Researcher: Which surface does this minibinder cover on its target, a Cro/C1-type helix-turn-helix domain-containing protein?

The target sequence is MFAQNIKKLRKQYGYTQTQMAEKLGVAKTTYASYEQDRRTPDTNIQNKIADLFETSLDALHGREKLNEVEVESLFFNHIEGLNELPKEEQDRIIQNLLEQGAFLVERSKRNNI

The starting binder is SEREFVFLLFRVFRIYVRAMEENPGLTSEEFYNYLKNDDDLYKELRKFLDEENVKELLERMDEEVRYFLRLRRRRRRRRRQ

Structure prediction before any mutation:
Amino acid sequence: MFAQNIKKLRKQYGYTQTQMAEKLGVAKTTYASYEQDRRTPDTNIQNKIADLFETSLDALHGREKLNEVEVESLFFNHIEGLNELPKEEQDRIIQNLLEQGAFLVERSKRNNI
Amino acid sequence: SEREFVFLLFRVFRIYVRAMEENPGLTSEEFYNYLKNDDDLYKELRKFLDEENVKELLERMDEEVRYFLRLRRRRRRRRRQ
């Protein structure tokens, strides 16, 4: 469950195994072993993974749903280069899209009454 | 369904970014016409937005796409220096 969930989240975030290894401070072969379920990361590494994907250890271990993380992961997977920007600029772009989209949905509902 | 629309917004944004990279002179009207002739994406948008609001979404998105590309280009130049 854990190995499958981190692989899913990595792909949704658009990271390679090499990028994950660099972010976690481990060798690429070590990270690959986590996704193959050959090695279990220690608690420190598990917490770093949870922080990186903005989720909980319970979600990573399948004790909770990953729904909120899945939405954010899909956004990162669909926009090349967004993660290269400062966090503030990422958040501004995301928030503007969501706010403008929600406004137009509400207006369309009123127009169809 | 809120999640469905959010996912759709990000798909449209990504496609628009790629289209503008291939054709920097692309207008929101040209992109709208491209989508309108594409059965999958336009039909999905119409589940949530009427025709006029689809057009306005793309006009507003055009500004965000151009802003994003300027920021990304500026950041990539700094890394080359």
């Amino acid at each position: 469950m854990f190995a499958q969930n981190i692989k899913k989240l990595r792909k949704q975030y658009g990271y390679t195994q090499t990028q994950m290894a660099e972010k976690l401070g481990v060798a690429k072969t070590t990270y690959a072993s986590y996704e193959q379920d050959r090695r279990t990361p220690d608690t420190n590494i598990q917490n770093k993974i949870a922080d990186l994907f903005e989720t909980s250890l319970d979600a990573l271990h399948g004790r909770e749903k990953l729904n909120e993380v899945e939405v954010e992961s899909l956004f990162f997977n669909h926009i090349e280069g967004l993660n290269e920007l400062p966090k503030e600029e990422q958040d501004r772009i995301i928030q503007n899209l969501l706010e403008q989209g929600a406004f137009l949905v509400e207006r369309s509902k009123r127009n169809n009454i | 369904s809120e999640r469905e629309f959010v996912f759709l917004l990000f798909r449209v944004f990504r496609i628009y970014v790629r289209a503008m990279e291939e054709n920097p002179g692309l207008t929101s009207e040209e992109f709208y016409n491209y989508l309108k002739n594409d059965d999958d994406l336009y039909k999905e948008l119409r589940k949530f937005l009427d025709e006029e609001n689809v057009k306005e979404l793309l006009e507003r998105m055009d500004e965000e796409v151009r802003y994003f590309l300027r920021l990304r280009r500026r950041r990539r130049r700094r890394r080359r220096q």

Modeller: It covers the helices near the target's C-terminus. Binder helix 1 lies along a largely hydrophobic face that includes target F75, L97 and L98, while helix 4 runs from target S108 to E84. Every structure and outcome here is computed, not measured. Each round is compared with the reference, the best design so far.

Researcher: The first round swaps binder V6G and F10M. V6 touches target L98, and F10 touches F75, I94, L97 and L98. Does binding get worse or better?

Modeller: Most likely neither. G6 hardly reaches target L98, and M10 keeps the other contacts. Flexible, hydrophobic methionine seems an adequate substitute for the ring.

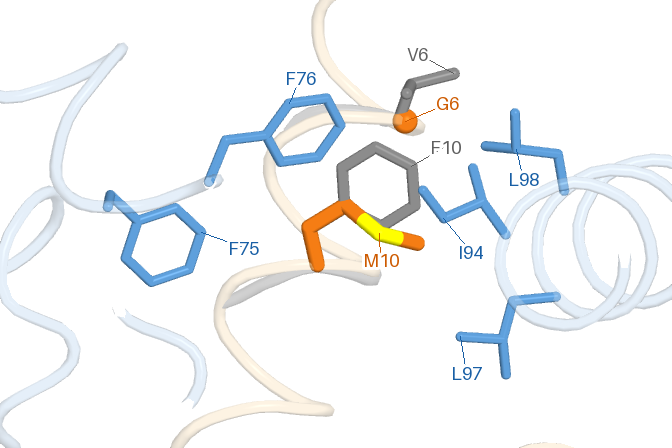
V6G and F10M near target F75, I94, L97 and L98, with old side chains gray, new ones orange and target residues blue. Here and below, any dashes link polar atoms that lie close in one sampled model; the text follows the consensus of the predictions, so the two can differ.

Researcher: F10W alters the same ring, and R79M replaces an arginine grazing target E84. Does this variant lose affinity?

Modeller: No, predicted affinity is preserved. W10 trades target L98 for I79, and M79 makes no lasting contact. Extra bulk appears to bring no advantage.

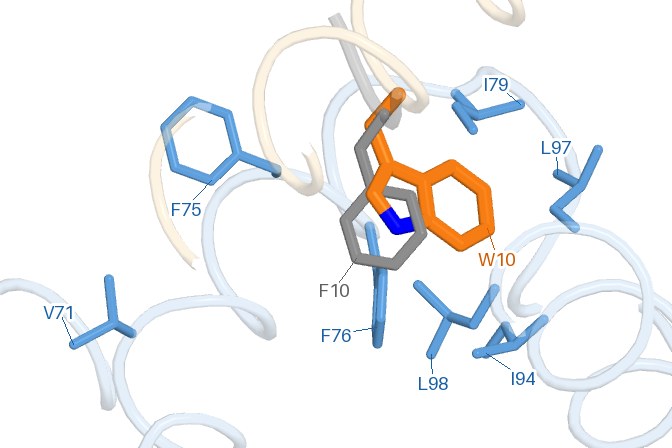
F10W near target F75, I79, I94 and L97.

Researcher: Binder L57 rests on target L104, and F68 sits among target I79, G81, L82, L85 and I93. What consequence do L57W and F68L have?

Modeller: Predicted binding becomes weaker, so both are dropped. W57 still meets target L104, but L68 keeps only L82 and I93. Leucine may underfill that pocket, though the tryptophan could also contribute.

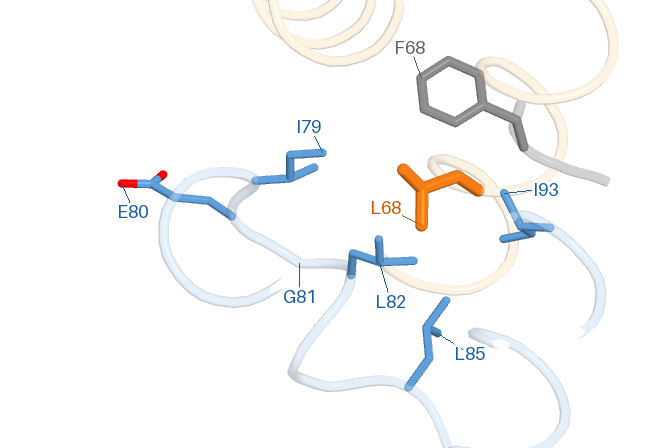
F68L amid target I79, G81, L82, L85 and I93.

Researcher: Binder R60 touches target Q100 and F103, near the like-charged R107, and binder E64 hydrogen-bonds to target N96. Are R60Q and E64Q worse or better?

Modeller: Probably neither. Q60 keeps target Q100, and Q64 lies against N96 and L97. Relief from repulsion may offset the lost F103 contact and hydrogen bond.

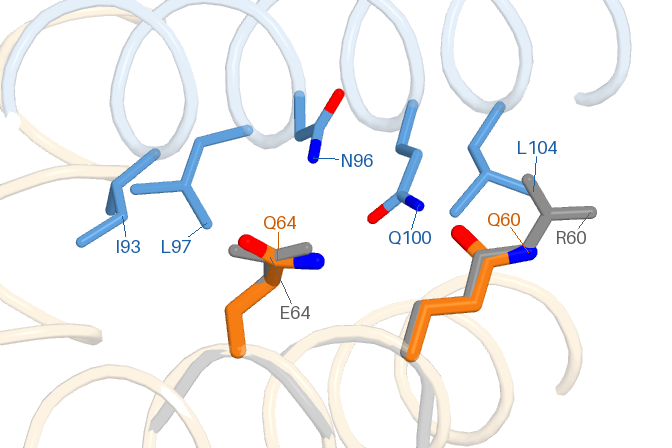
R60Q and E64Q near target N96, L97 and Q100.

Researcher: F10Y changes the ring on the hydrophobic face, and R11K an arginine with no stable target contact. Is affinity lost?

Modeller: No, it is expected to hold. Y10 retains target I94 and L98, while K11 stays free. Losing F75 and L97 apparently costs little. The starting design remains the reference.

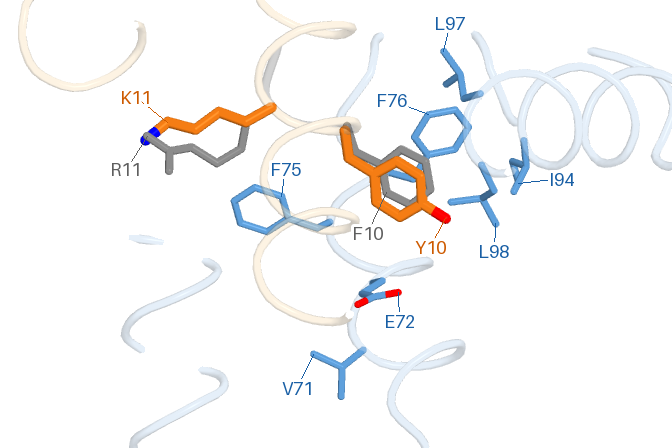
F10Y and R11K near target F75, I94 and L98.

Researcher: What consequence follows from F10A with R11K, at those same two sites?

Modeller: Modelled binding becomes stronger, and this is the new reference. A10 touches target F75 and H78, and K11 brushes H78. Since R11K gave no gain alongside tyrosine, alanine is the likely difference. A small side chain may let helix 1 settle better.

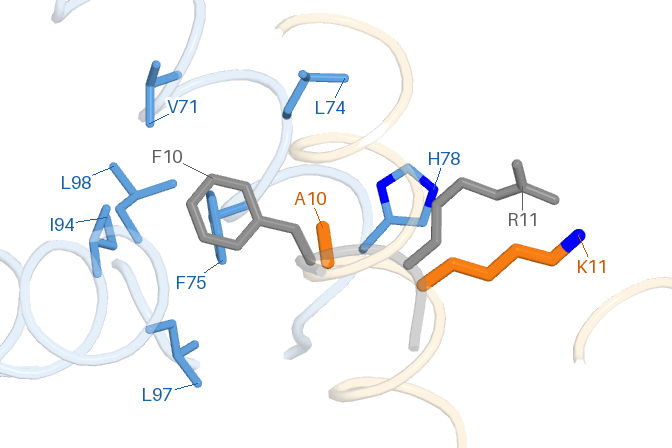
F10A and R11K near target F75 and H78.

Researcher: Next, A10H and K11T replace those residues beside target F75 and H78. Worse or better?

Modeller: Worse, most likely, so neither stays. The binder shifts, H10 keeps only target F75, and T11 hydrogen-bonds to the backbone of the target's own K11. Histidine may crowd the site, but threonine could also drive the movement.

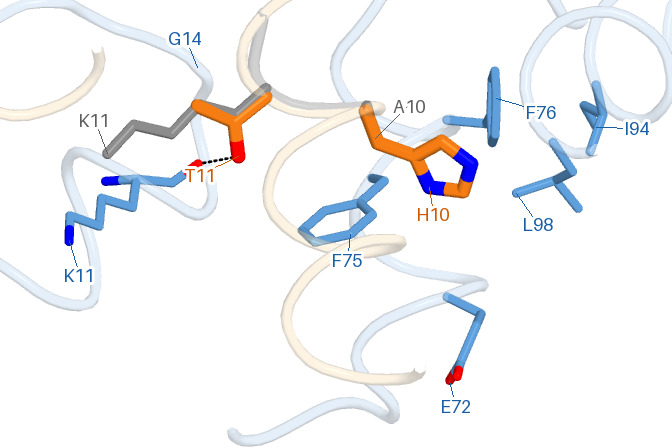
A10H and K11T near target K11 and F75.

Researcher: Binder E2 touches target K65, and binder L71 touches target L85 and E89. Do E2M and L71N lose affinity?

Modeller: No, the prediction is about level. M2 lets go of the target, while N71 keeps both neighbours. This partly polar edge seems not to require leucine.

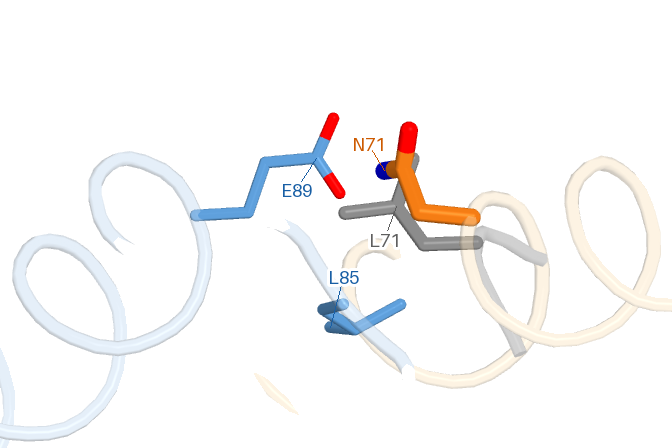
L71N beside target L85 and E89.

Researcher: In this reference, binder E64 contacts target N96 and L97 and forms a salt bridge with R92. Binder R75 hydrogen-bonds to target E84's backbone. What do E64D and R75K do?

Modeller: Computed binding is essentially unchanged. K75 keeps the backbone bond. The shorter D64 loses the bridge and only skims target N96 and L97, suggesting that glutamate's polar bonds add little.

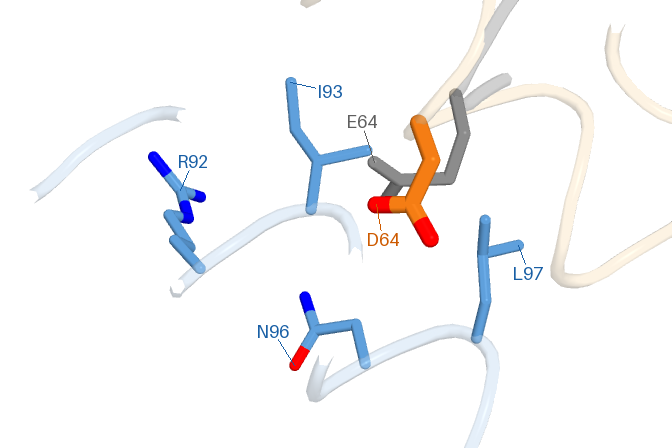
E64D near target R92, N96 and L97.

Researcher: F7E replaces a ring resting on target H78, and E64I replaces that same bridging glutamate. Worse or better?

Modeller: Better, most likely, and both enter the reference. E7 touches target L74 and hydrogen-bonds to H78. I64 lies against target N96 and L97, giving up the polar bonds. A polar partner may suit the histidine and a hydrophobic one the leucine, but their contributions aren't separated.

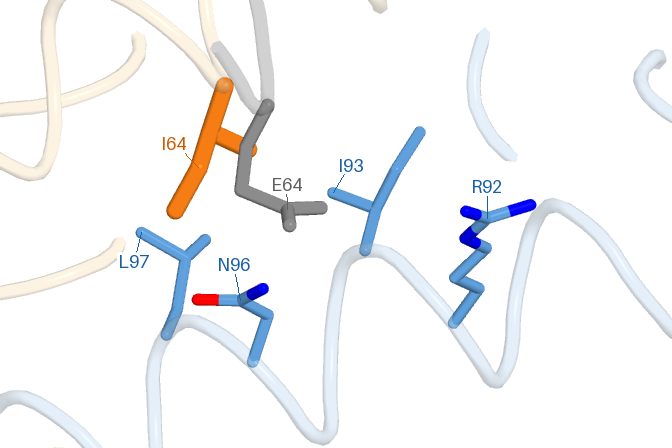
E64I near target R92, N96 and L97.

Researcher: Binder E2 now hydrogen-bonds to target L66's backbone, and binder F13 touches target I79 and L97. Do E2D and F13Y lose affinity?

Modeller: Yes, predicted affinity is lost, and both are discarded. D2 meets target E64 instead, while Y13 keeps the same neighbours. Bringing acids together, or placing a hydroxyl among hydrophobic groups, could be responsible.

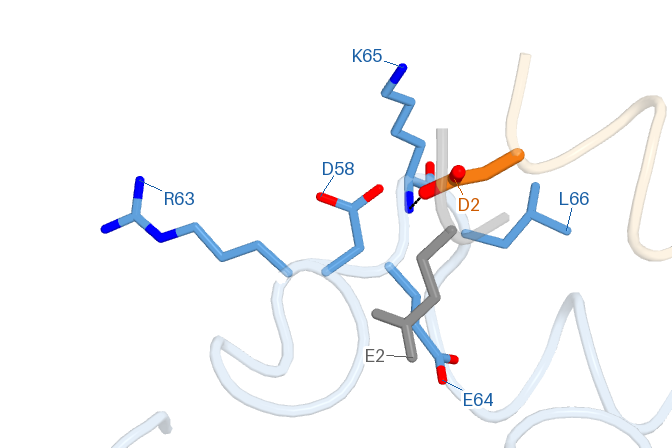
E2D near target E64, K65 and L66.

Researcher: Binder F68 fills the pocket between target I79 and I93, and binder R79 now pairs with target E84. What consequence do F68M and R79S have?

Modeller: Binding is expected to weaken, so the reference stands. M68 loses target I79 and L85, S79 loses the salt bridge, and the binder moves. Both replacements of F68 shed those same contacts, which suggests the ring matters, though neither comes alone.

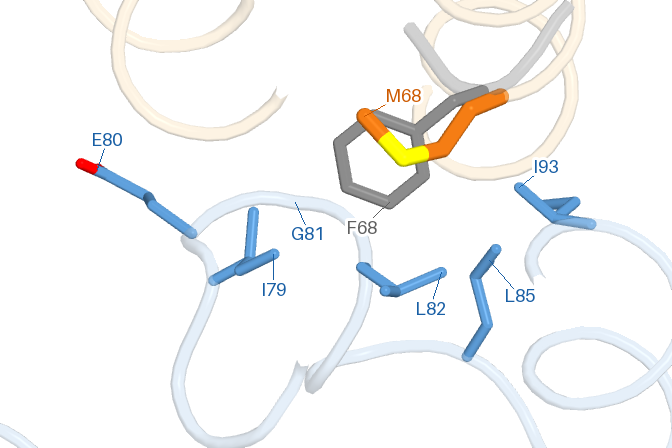
F68M amid target I79, G81, L82, L85 and I93.

Researcher: Binder E7 contacts target L74 and H78, and binder R72 hydrogen-bonds to target E80's backbone. Are E7Y and R72I worse or better?

Modeller: Probably worse, and neither is kept. Y7 merely rests on target H78, and I72 touches G81 and L85. Both hydrogen bonds disappear, and hydrophobic contact may not compensate.

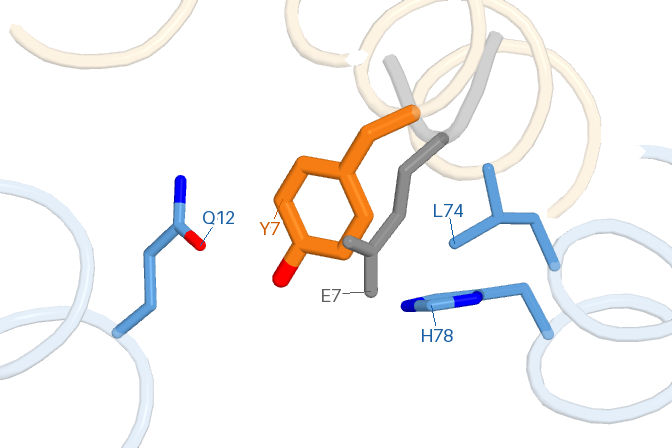
E7Y near target L74 and H78.

Researcher: Binder F5 covers target G101 and V105, and binder L57 meets target L104. Do F5W and L57I lose affinity?

Modeller: No, modelled affinity is preserved. W5 and I57 keep the same partners, so these sites seem to tolerate related hydrophobic shapes.

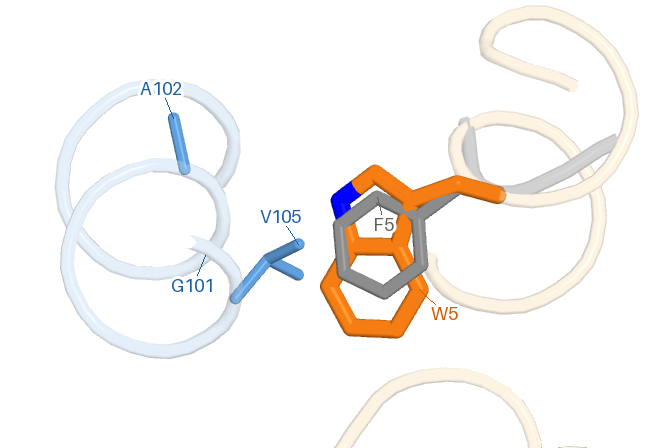
F5W beside target G101, A102 and V105.

Researcher: A10F replaces the alanine by target F75 and H78, and D39S changes a helix 3 residue with no regular target contact. What is the consequence?

Modeller: Predicted binding becomes weaker, so alanine stays. F10 adds target V71, L74, L97 and L98, yet binder V6 loses target L74 and F75, and binder E7 loses its hydrogen bond. S39 remains off the interface. The ring plausibly gains contacts at its neighbours' expense.

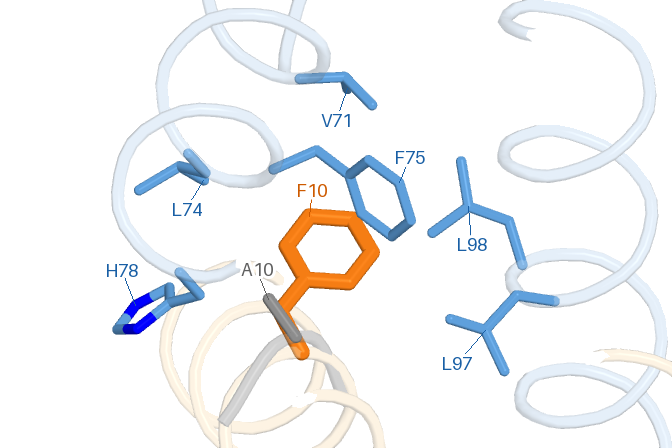
A10F amid target L74, F75, H78, L97 and L98.

Researcher: Binder R14 leans on target H78, while binder L41 in helix 3 has no persistent target contact. Are R14G and L41V worse or better?

Modeller: Better, most likely, making this the reference. G14 only grazes target H78 and I79, and V41 stays away. Elsewhere, binder L9 gains target G101 and binder R76 pairs with target E84. Removing bulk may ease the fit, but the contacts don't settle which swap helps.

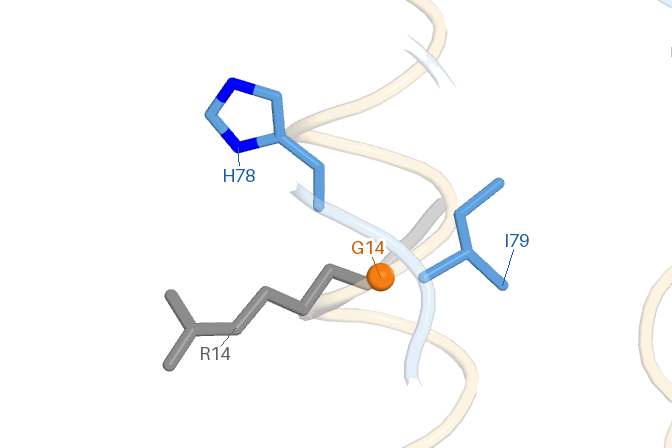
R14G near target H78 and I79.

Researcher: E7V and R75A replace the residues hydrogen-bonded to target H78 and the E84 backbone. Is affinity lost?

Modeller: No, it is predicted to hold. V7 keeps target L74, and A75 hardly reaches E84. Neither hydrogen bond looks essential, so the loss with E7Y and R72I may reflect tyrosine's bulk or the change at 72.

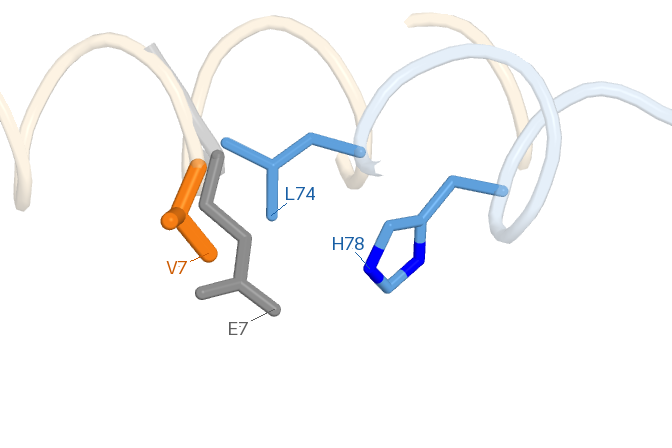
E7V near target L74 and H78.

Researcher: Binder Y67 hydrogen-bonds to target E89 and R92 and touches I93, while binder R80 has no firm target contact. What do Y67E and R80H do?

Modeller: Computed binding barely changes. E67 forms a salt bridge with target R92, perhaps making up for the ring's contacts, and H80 stays free.

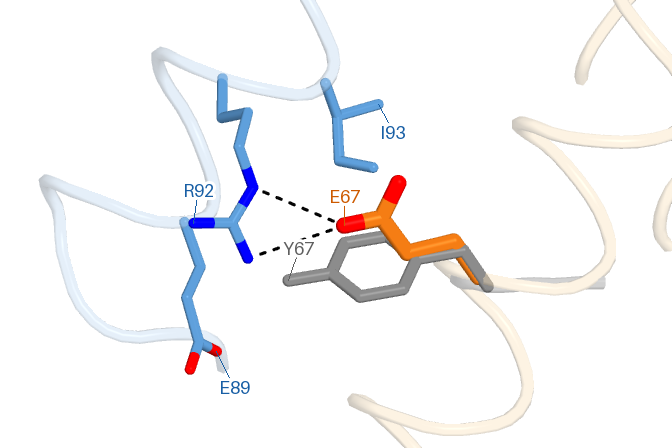
Y67E near target E89, R92 and I93.

Researcher: And R75A with R80H, replacing the partner of target E84's backbone and that free arginine? Worse or better?

Modeller: Most likely neither, so the reference stays. A75 skims target E84 and H80 remains unengaged. Binder R76 now lies against E84 and may cover the loss.

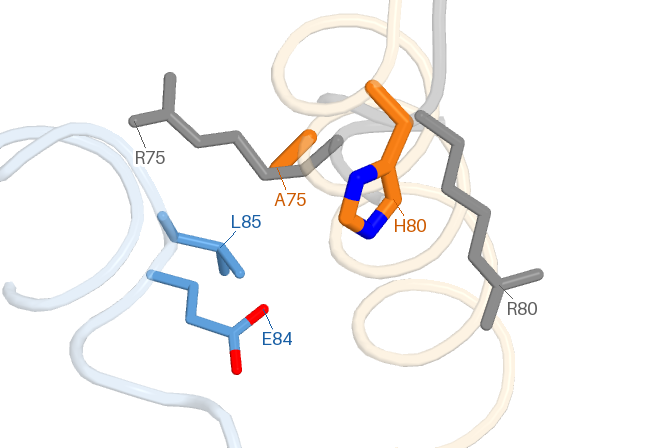
R75A and R80H, with target E84 and L85.

Researcher: Which design is best overall?

Modeller: The one carrying F7E, F10A, R11K, R14G, L41V and E64I. It is predicted to bind far better than the start, with a confidently modelled interface.

Its sequence is SEREFVELLAKVFGIYVRAMEENPGLTSEEFYNYLKNDDDVYKELRKFLDEENVKELLERMDEIVRYFLRLRRRRRRRRRQ

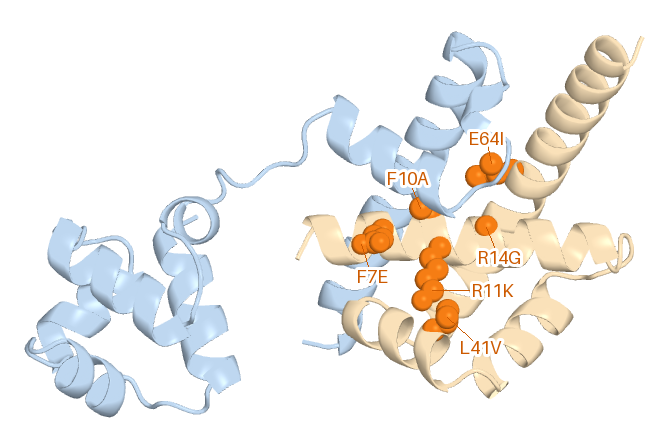
The final complex, with the target pale blue, the binder pale orange and changed side chains as orange spheres.

Researcher: What does this target want from a binder?

Modeller: The predictions favor a hydrophobic face on helix 1, with binder F5, V6, L9 and F13 covering the target from L74 to V105, and a small residue at 10 beside target F75 and H78. Glycine at 14 and isoleucine at 64 also appear favorable, although each arrives with another swap. Position 7 accepts glutamate or valine.

On helix 4, they favor phenylalanine at 68 in the pocket around target I79, L85 and I93. Binder L49 and L57 cover target L104, with D50 and N53 hydrogen-bonding around S108. Arginines at 72, 76 and 79 meet target E80 and E84, while 67, 71 and 75 seem more tolerant.

The changes to avoid, with the caution that each comes paired, are rings at 10, slimmer side chains at 68, tyrosine at 7 or 13, and removing arginine at 72. In these predictions, how the whole helix fits seems to matter more than how much any one side chain touches.